A tyrosine on a helix near the end of the target's chain lies in the middle of the site where this nanobody (VHH) is modelled to bind. The target is a DUF1801 domain-containing protein from a Planctomycetaceae bacterium.

Target sequence: MPTKKRPVKSAASEQPKRCEHDDSAAVSKYLEETDHPMKSVMESIRSAIVKSDRRITEGIKWNSPSFYLCGWFATMNLRSKESIVLVLHHGAKVKKESRLSETINDPSKLLKWLAADRATITFTSAEDFTKRRKALIAVIKQWADYQFASAQQV

Starting nanobody: QVQLQESGGGSVQAGGSLRLSCVASGSFSKIYSMDWYRQAPGKQRELVAGISFYGGTQYGDFVKGRFTISRDNAKNTVYLQMDSLKPEDTAVYYCAAAIFTRGGRLERYWGHGTQVTVSS

Predicted structure:
Amino acid sequence: MPTKKRPVKSAASEQPKRCEHDDSAAVSKYLEETDHPMKSVMESIRSAIVKSDRRITEGIKWNSPSFYLCGWFATMNLRSKESIVLVLHHGAKVKKESRLSETINDPSKLLKWLAADRATITFTSAEDFTKRRKALIAVIKQWADYQFASAQQV
Amino acid sequence: QVQLQESGGGSVQAGGSLRLSCVASGSFSKIYSMDWYRQAPGKQRELVAGISFYGGTQYGDFVKGRFTISRDNAKNTVYLQMDSLKPEDTAVYYCAAAIFTRGGRLERYWGHGTQVTVSS
Repeated sequence: MPTKKRPVKSAASEQPKRCEHDDSAAVSKYLEETDHPMKSVMESIRSAIVKSDRRITEGIKWNSPSFYLCGWFATMNLRSKESIVLVLHHGAKVKKESRLSETINDPSKLLKWLAADRATITFTSAEDFTKRRKALIAVIKQWADYQFASAQQV
Repeated sequence: QVQLQESGGGSVQAGGSLRLSCVASGSFSKIYSMDWYRQAPGKQRELVAGISFYGGTQYGDFVKGRFTISRDNAKNTVYLQMDSLKPEDTAVYYCAAAIFTRGGRLERYWGHGTQVTVSS
């Protein structure tokens, strides 16, 4: 008898399955359990991103706190104990001939562009985050709008 | 093809107001964003304001609440209300837009510019 894949619970489930890209509890547990000296700054960044656009959800992807809107678009890199690097991206799929780096308005030069559709922001302290919070929100709102607009081109 | 048409430029005295308009026309799928830039003689082009048709606005630091960007999506038009104008606001103001073409690529377009002159 061939092995059957597990049946999908589709109707009137008593407890809905957690979606990996809409799982705030998993992110909260990850941050609660992390032993990073900048944990409070991680929570501040998380809150700013999620609150910037109600369509944004969060989850754990690539073993890291990550943010989703029609695809994963942002991930915290927590390998350094002296900083938090937020990576903005377009998931695993590369859009040909992207002009995103020419389109995102970033007058304070918050972003370090690594590719046409990939950039980083490095936060070194709570004060650094506070100074740049408005710029972060403005970039996230634009990136989120790009995610949504790009998904509608299919 | 896509065209951007600016209007509303001109001369005003310091403290005065102007309203710029930019209309996008032509063959395209969807506008992602529309922006205003300016360039004064001998200076680099700089962002004045930008607006996403799905979300928020961005302003250059020098604006300090004096200008307001808005949009009318039905008319593919963006506006820049400029209040409390100063002589240092004198520049050519350019409309720019990022637009998804029929092939799904995001392309960037520029208008020809409109002169704004603020005298003391």

All structures and binding changes here come from a model's assessment of each variant's interface, not from measurement. Numbering is sequential along each chain and follows no antibody scheme.

That tyrosine, the target's Tyr146, meets the binder's CDR1 and CDR3 loops, while its neighbour Asp145 faces CDR2. Each variant makes substitutions in the running best, initially the starting nanobody.

## Variant 1: Y54T and L106F

The binder's Tyr54, in CDR2, rests against target Asp145 and Phe148 and hydrogen-bonds to Gln152. Leu106, in CDR3, contacts target Thr103 and Tyr146. Together, Y54T and L106F give what is predicted to be a poorer binder than the running best. No reliable pose emerges, and the two effects cannot be separated.

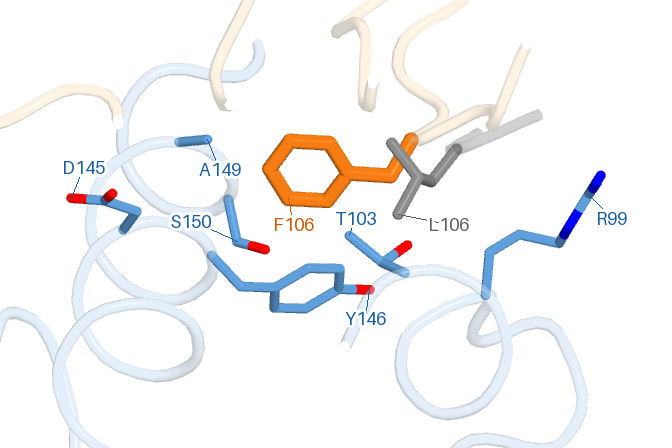
L106F near target Thr103 and Tyr146, with the old side chain gray, the new one orange and target residues blue. Only one of the repeated predictions is pictured each time, with dashes for its possible hydrogen bonds; the text goes by what most predictions agree on, which may be fewer bonds.

## Variant 2: Y32M

Tyr32, in CDR1, lies against target Thr103, Asp145 and Tyr146 and hydrogen-bonds to the backbone of Gln142. The Y32M variant's predicted grip is looser than before. Its placement is uncertain, but methionine has neither a ring nor a hydroxyl, so packing and hydrogen bonding may both suffer.

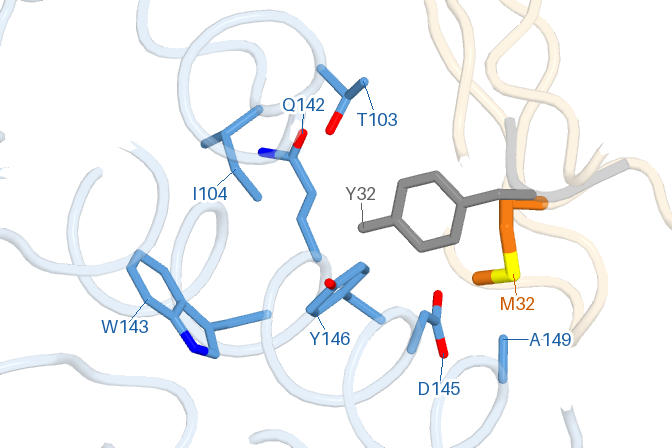
Y32M among target Thr103, Gln142, Asp145 and Tyr146.

## Variant 3: Y54W and L106I

Y54W enlarges the ring beside target Asp145 and Phe148, while L106I shifts the side chain's branch point beside target Thr103 and Tyr146. According to the prediction, this variant binds far worse than the running best. With no dependable structure, a misfit at either position remains possible.

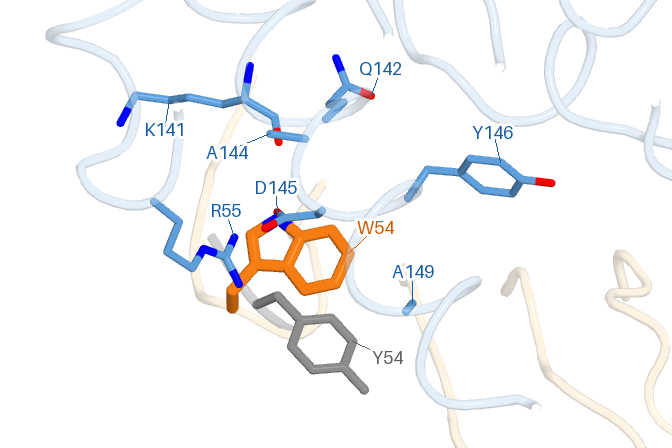
Y54W laid onto the earlier design's pose, near target Asp145 and Ala149.

## Variant 4: F100Q

Phe100, in CDR3, covers target Tyr146, Ala149, Ser150 and Gln153. With F100Q, the nanobody is expected to be a far poorer binder than the running best. The model cannot place it with confidence; flexible, polar glutamine is probably a poor replacement for a flat hydrophobic face.

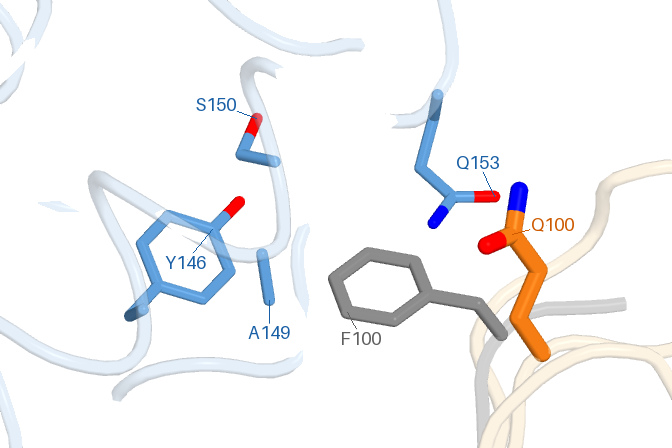
F100Q laid onto the earlier design's pose, beside target Tyr146, Ala149, Ser150 and Gln153.

## Variant 5: G56N

Gly56, in CDR2, only grazes target Asp145. The G56N variant's modelled grip is tighter than before. Asn56 leans on target Lys141 and hydrogen-bonds to Asp145, suggesting that a short amide suits this charged surface, which glycine leaves largely unused. G56N is carried forward.

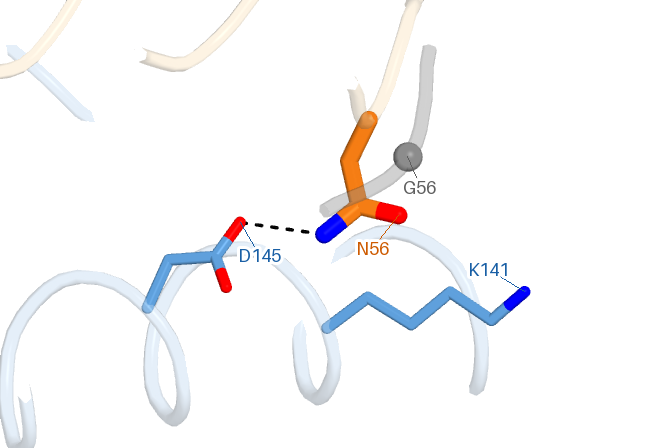
G56N beside target Lys141 and Asp145.

## Variant 6: Y54F and R108Q

Y54F removes the hydroxyl from a ring that now contacts target Asp145, Phe148 and Ala149. R108Q replaces a CDR3 arginine that touches target Glu102 and hydrogen-bonds to its backbone. The prediction has this variant binding far worse than the running best. It yields no trustworthy pose; the missing hydroxyl, the lost charge and reach, or both could be responsible.

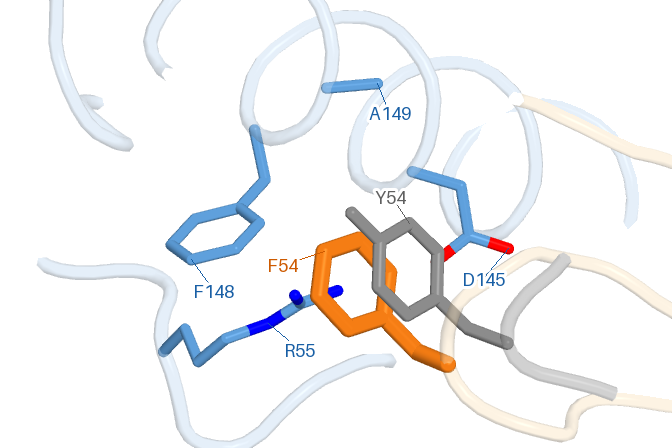
Y54F near target Asp145, Phe148 and Ala149.

## Variant 7: Y54V and L106W

Y54V takes the ring away from target Asp145, Phe148 and Ala149. L106W enlarges a leucine now set against target Arg99, Thr103 and Tyr146. The pair is predicted to make a far poorer binder than the running best. Lost packing at 54 and crowding at 106 are both plausible, but the geometry is unresolved.

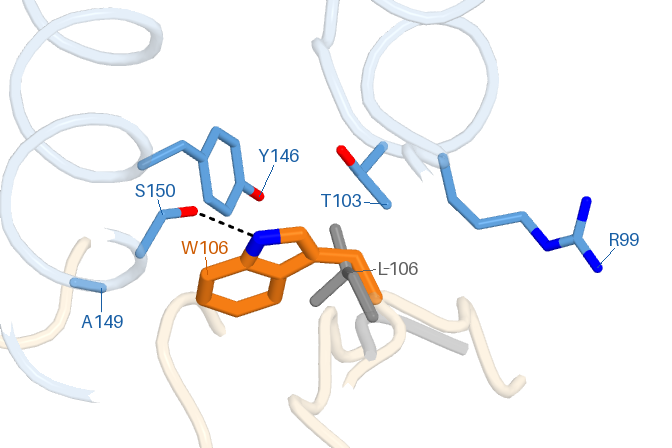
L106W among target Arg99, Thr103 and Tyr146.

## Variant 8: K30R and D35T

Both substitutions are in CDR1, where Lys30 brushes target Gln152 and Gln153, and Asp35 hydrogen-bonds to target Asn105. With K30R and D35T, the computed grip is tighter than before.

Arg30 only skims target Ala149, Gln152 and Gln153. Thr35 hardly reaches target Asn105, which also loses a hydrogen bond from the binder's Tyr37. These contacts do not explain the gain, and neither substitution can take sole credit. Both join the running best.

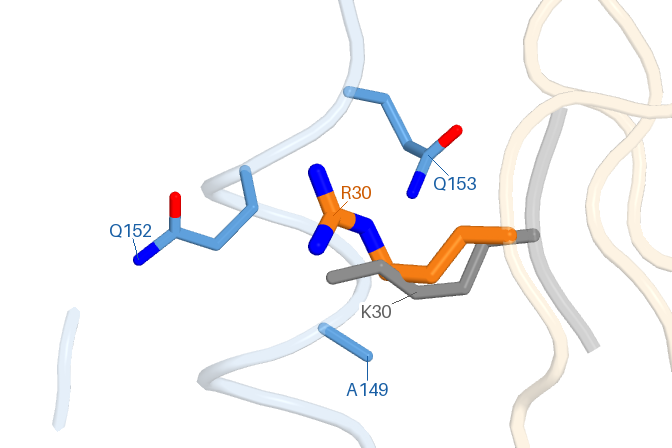
K30R near target Ala149, Gln152 and Gln153.

## Variant 9: T35L

The binder's new Thr35 makes only glancing contact with target Asn105. According to the prediction, the T35L variant binds far worse than the running best. No clear pose is available, but leucine may be too bulky or hydrophobic for a spot that accepts polar aspartate and threonine.

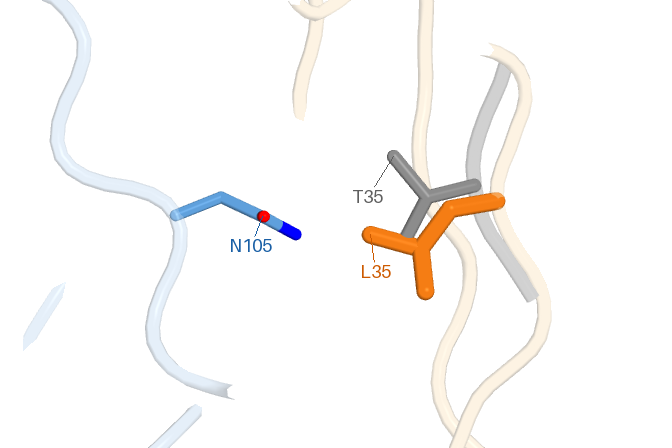
T35L beside target Asn105.

## Variant 10: F100Y

F100Y adds a hydroxyl to the ring covering target Tyr146, Ala149, Ser150 and Gln153. The expected result is a poorer binder than the running best. Tyr100 keeps target Ala149 and Gln153 but loses Tyr146 and Ser150, and new hydrogen bonds from the binder's Arg30 and Tyr32 apparently fail to compensate. Taken with F100Q, this suggests that the patch prefers a nonpolar ring.

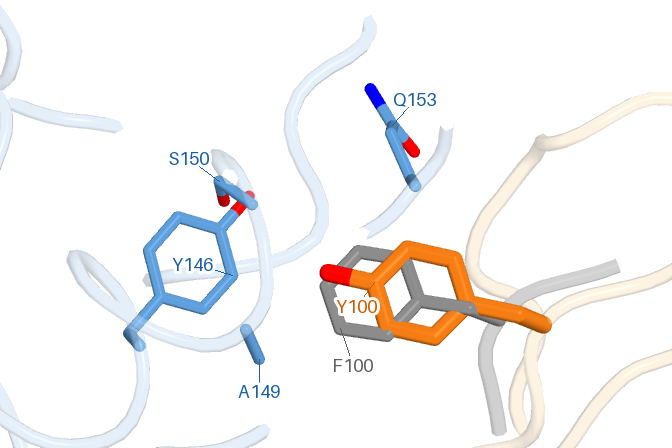
F100Y with target Tyr146, Ala149, Ser150 and Gln153.

## Variant 11: S33T

Ser33, in CDR1, lightly touches target Thr103. The S33T variant's predicted grip is tighter than before.

Thr33's own contact stays marginal. Elsewhere, the binder's Arg30 settles against target Gln152 and hydrogen-bonds to the backbones of Ala149 and Gln152. Meanwhile, binder Ser29 loses its bond to target Gln153, and binder Leu106 its packing against target Thr103. Threonine's extra methyl may act indirectly, by adjusting the loop. S33T is kept.

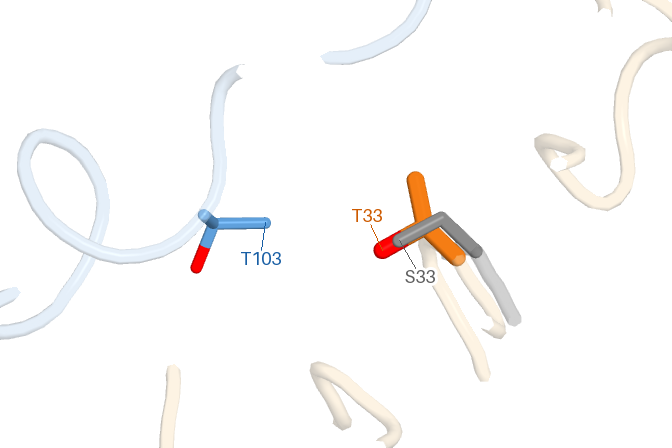
S33T beside target Thr103.

## Variant 12: R30W

R30W replaces the arginine now bonded to the target backbone at Ala149 and Gln152. The variant is predicted to bind far worse than the running best. Its contacts are uncertain, but rigid tryptophan presumably cannot follow the path of a flexible, charged lysine or arginine.

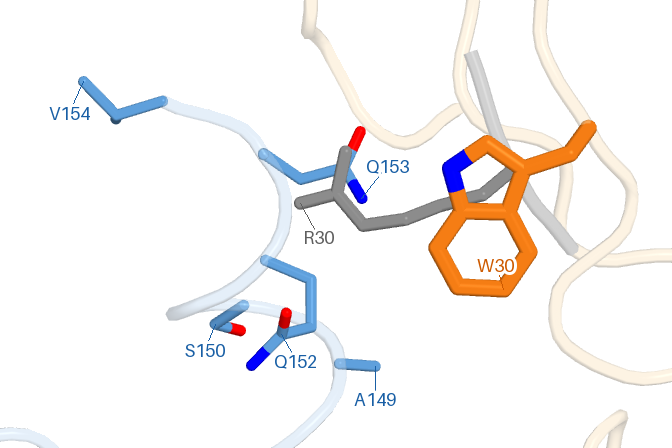
R30W near target Ala149, Gln152 and Gln153.

## Variant 13: L106I

The binder's Leu106 now nestles against target Arg99 and Tyr146. L106I alone gives what is modelled as a far poorer binder than the running best, with no convincing pose. Since isoleucine matches leucine in size and is also hydrophobic, shape or backbone preference probably matters here.

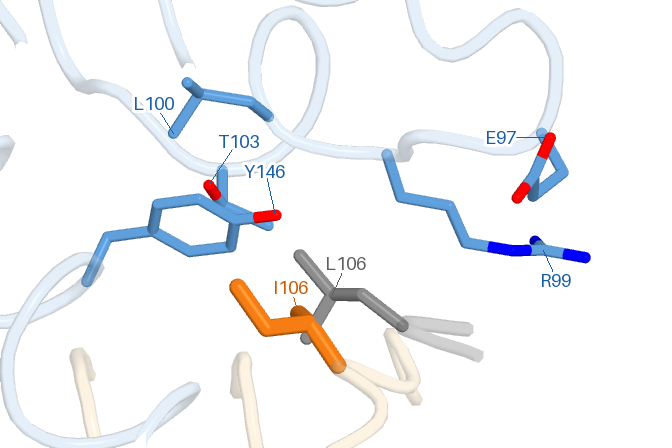
L106I among target Arg99, Thr103 and Tyr146.

## Variant 14: Y54N

The binder's Tyr54 still spans target Asp145, Phe148 and Ala149. The Y54N variant's computed grip is looser than before. Asn54 touches and hydrogen-bonds to target Asp145 but gives up the other two, and the binder's Arg30 loses its bonds to the target backbone. The new polar contact seems worth less than the ring's broad coverage.

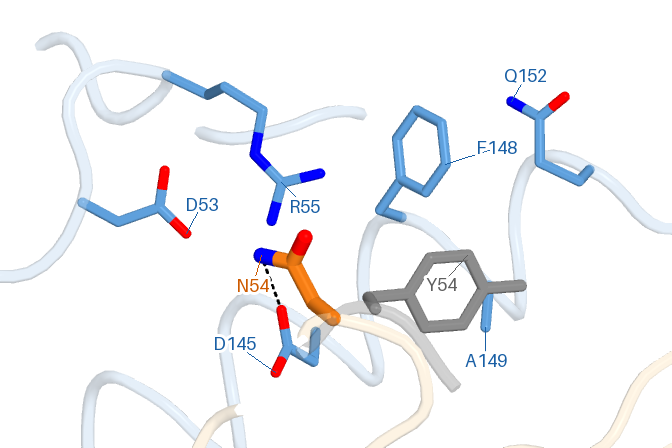
Y54N near target Asp145, Phe148 and Ala149.

## Variant 15: R108A

The binder's Arg108 lies along target Arg99 and Glu102, hydrogen-bonding to the latter's backbone. According to the prediction, the R108A variant binds worse than the running best. Ala108 merely grazes target Thr103. Contacts elsewhere are both gained and lost, but the likeliest cause is that alanine lacks arginine's reach.

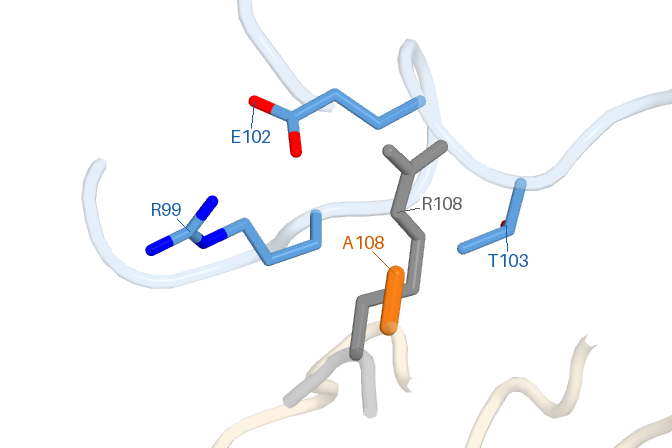
R108A with target Arg99, Glu102 and Thr103.

## What this target wants

The overall best is variant 11, which carries K30R, S33T, D35T and G56N. It has a confidently modelled interface and is predicted to bind far better than the start.

Final nanobody: QVQLQESGGGSVQAGGSLRLSCVASGSFSRIYTMTWYRQAPGKQRELVAGISFYGNTQYGDFVKGRFTISRDNAKNTVYLQMDSLKPEDTAVYYCAAAIFTRGGRLERYWGHGTQVTVSS

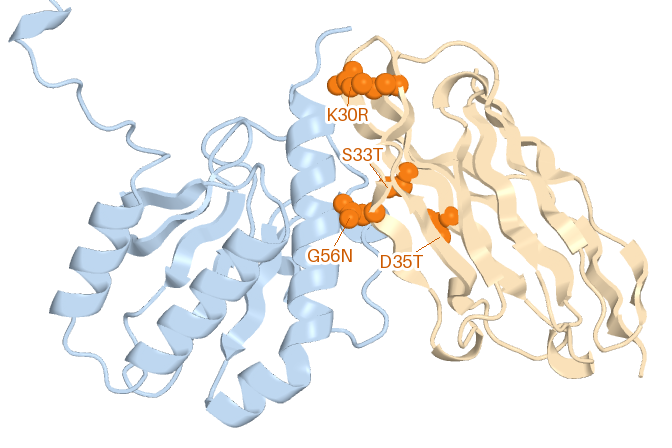
The final complex, with the target pale blue, the binder pale orange and side chains that differ from the start as orange spheres.

The predictions favor rings and well-fitted hydrophobic side chains along the target helix from Asp145 to Ser150. The binder supplies Tyr32, Phe100 and Leu106 around target Tyr146, with Tyr54 over target Phe148.

Around this core they favor polar binder residues. Ser52 and Asn56 hydrogen-bond to target Asp145, Gln58 bonds to target Asn105, and Glu107 forms a salt bridge with target Arg99. Long arginines at 30 and 108 reach the target's backbone. Threonine suits 33 and is accepted at 35, although neither makes much direct contact.

The modelled results argue against removing the binder's rings at 32 and 54, adding polarity at 100, swapping leucine for isoleucine at 106, shortening 108, or placing bulky hydrophobic residues at 30 and 35.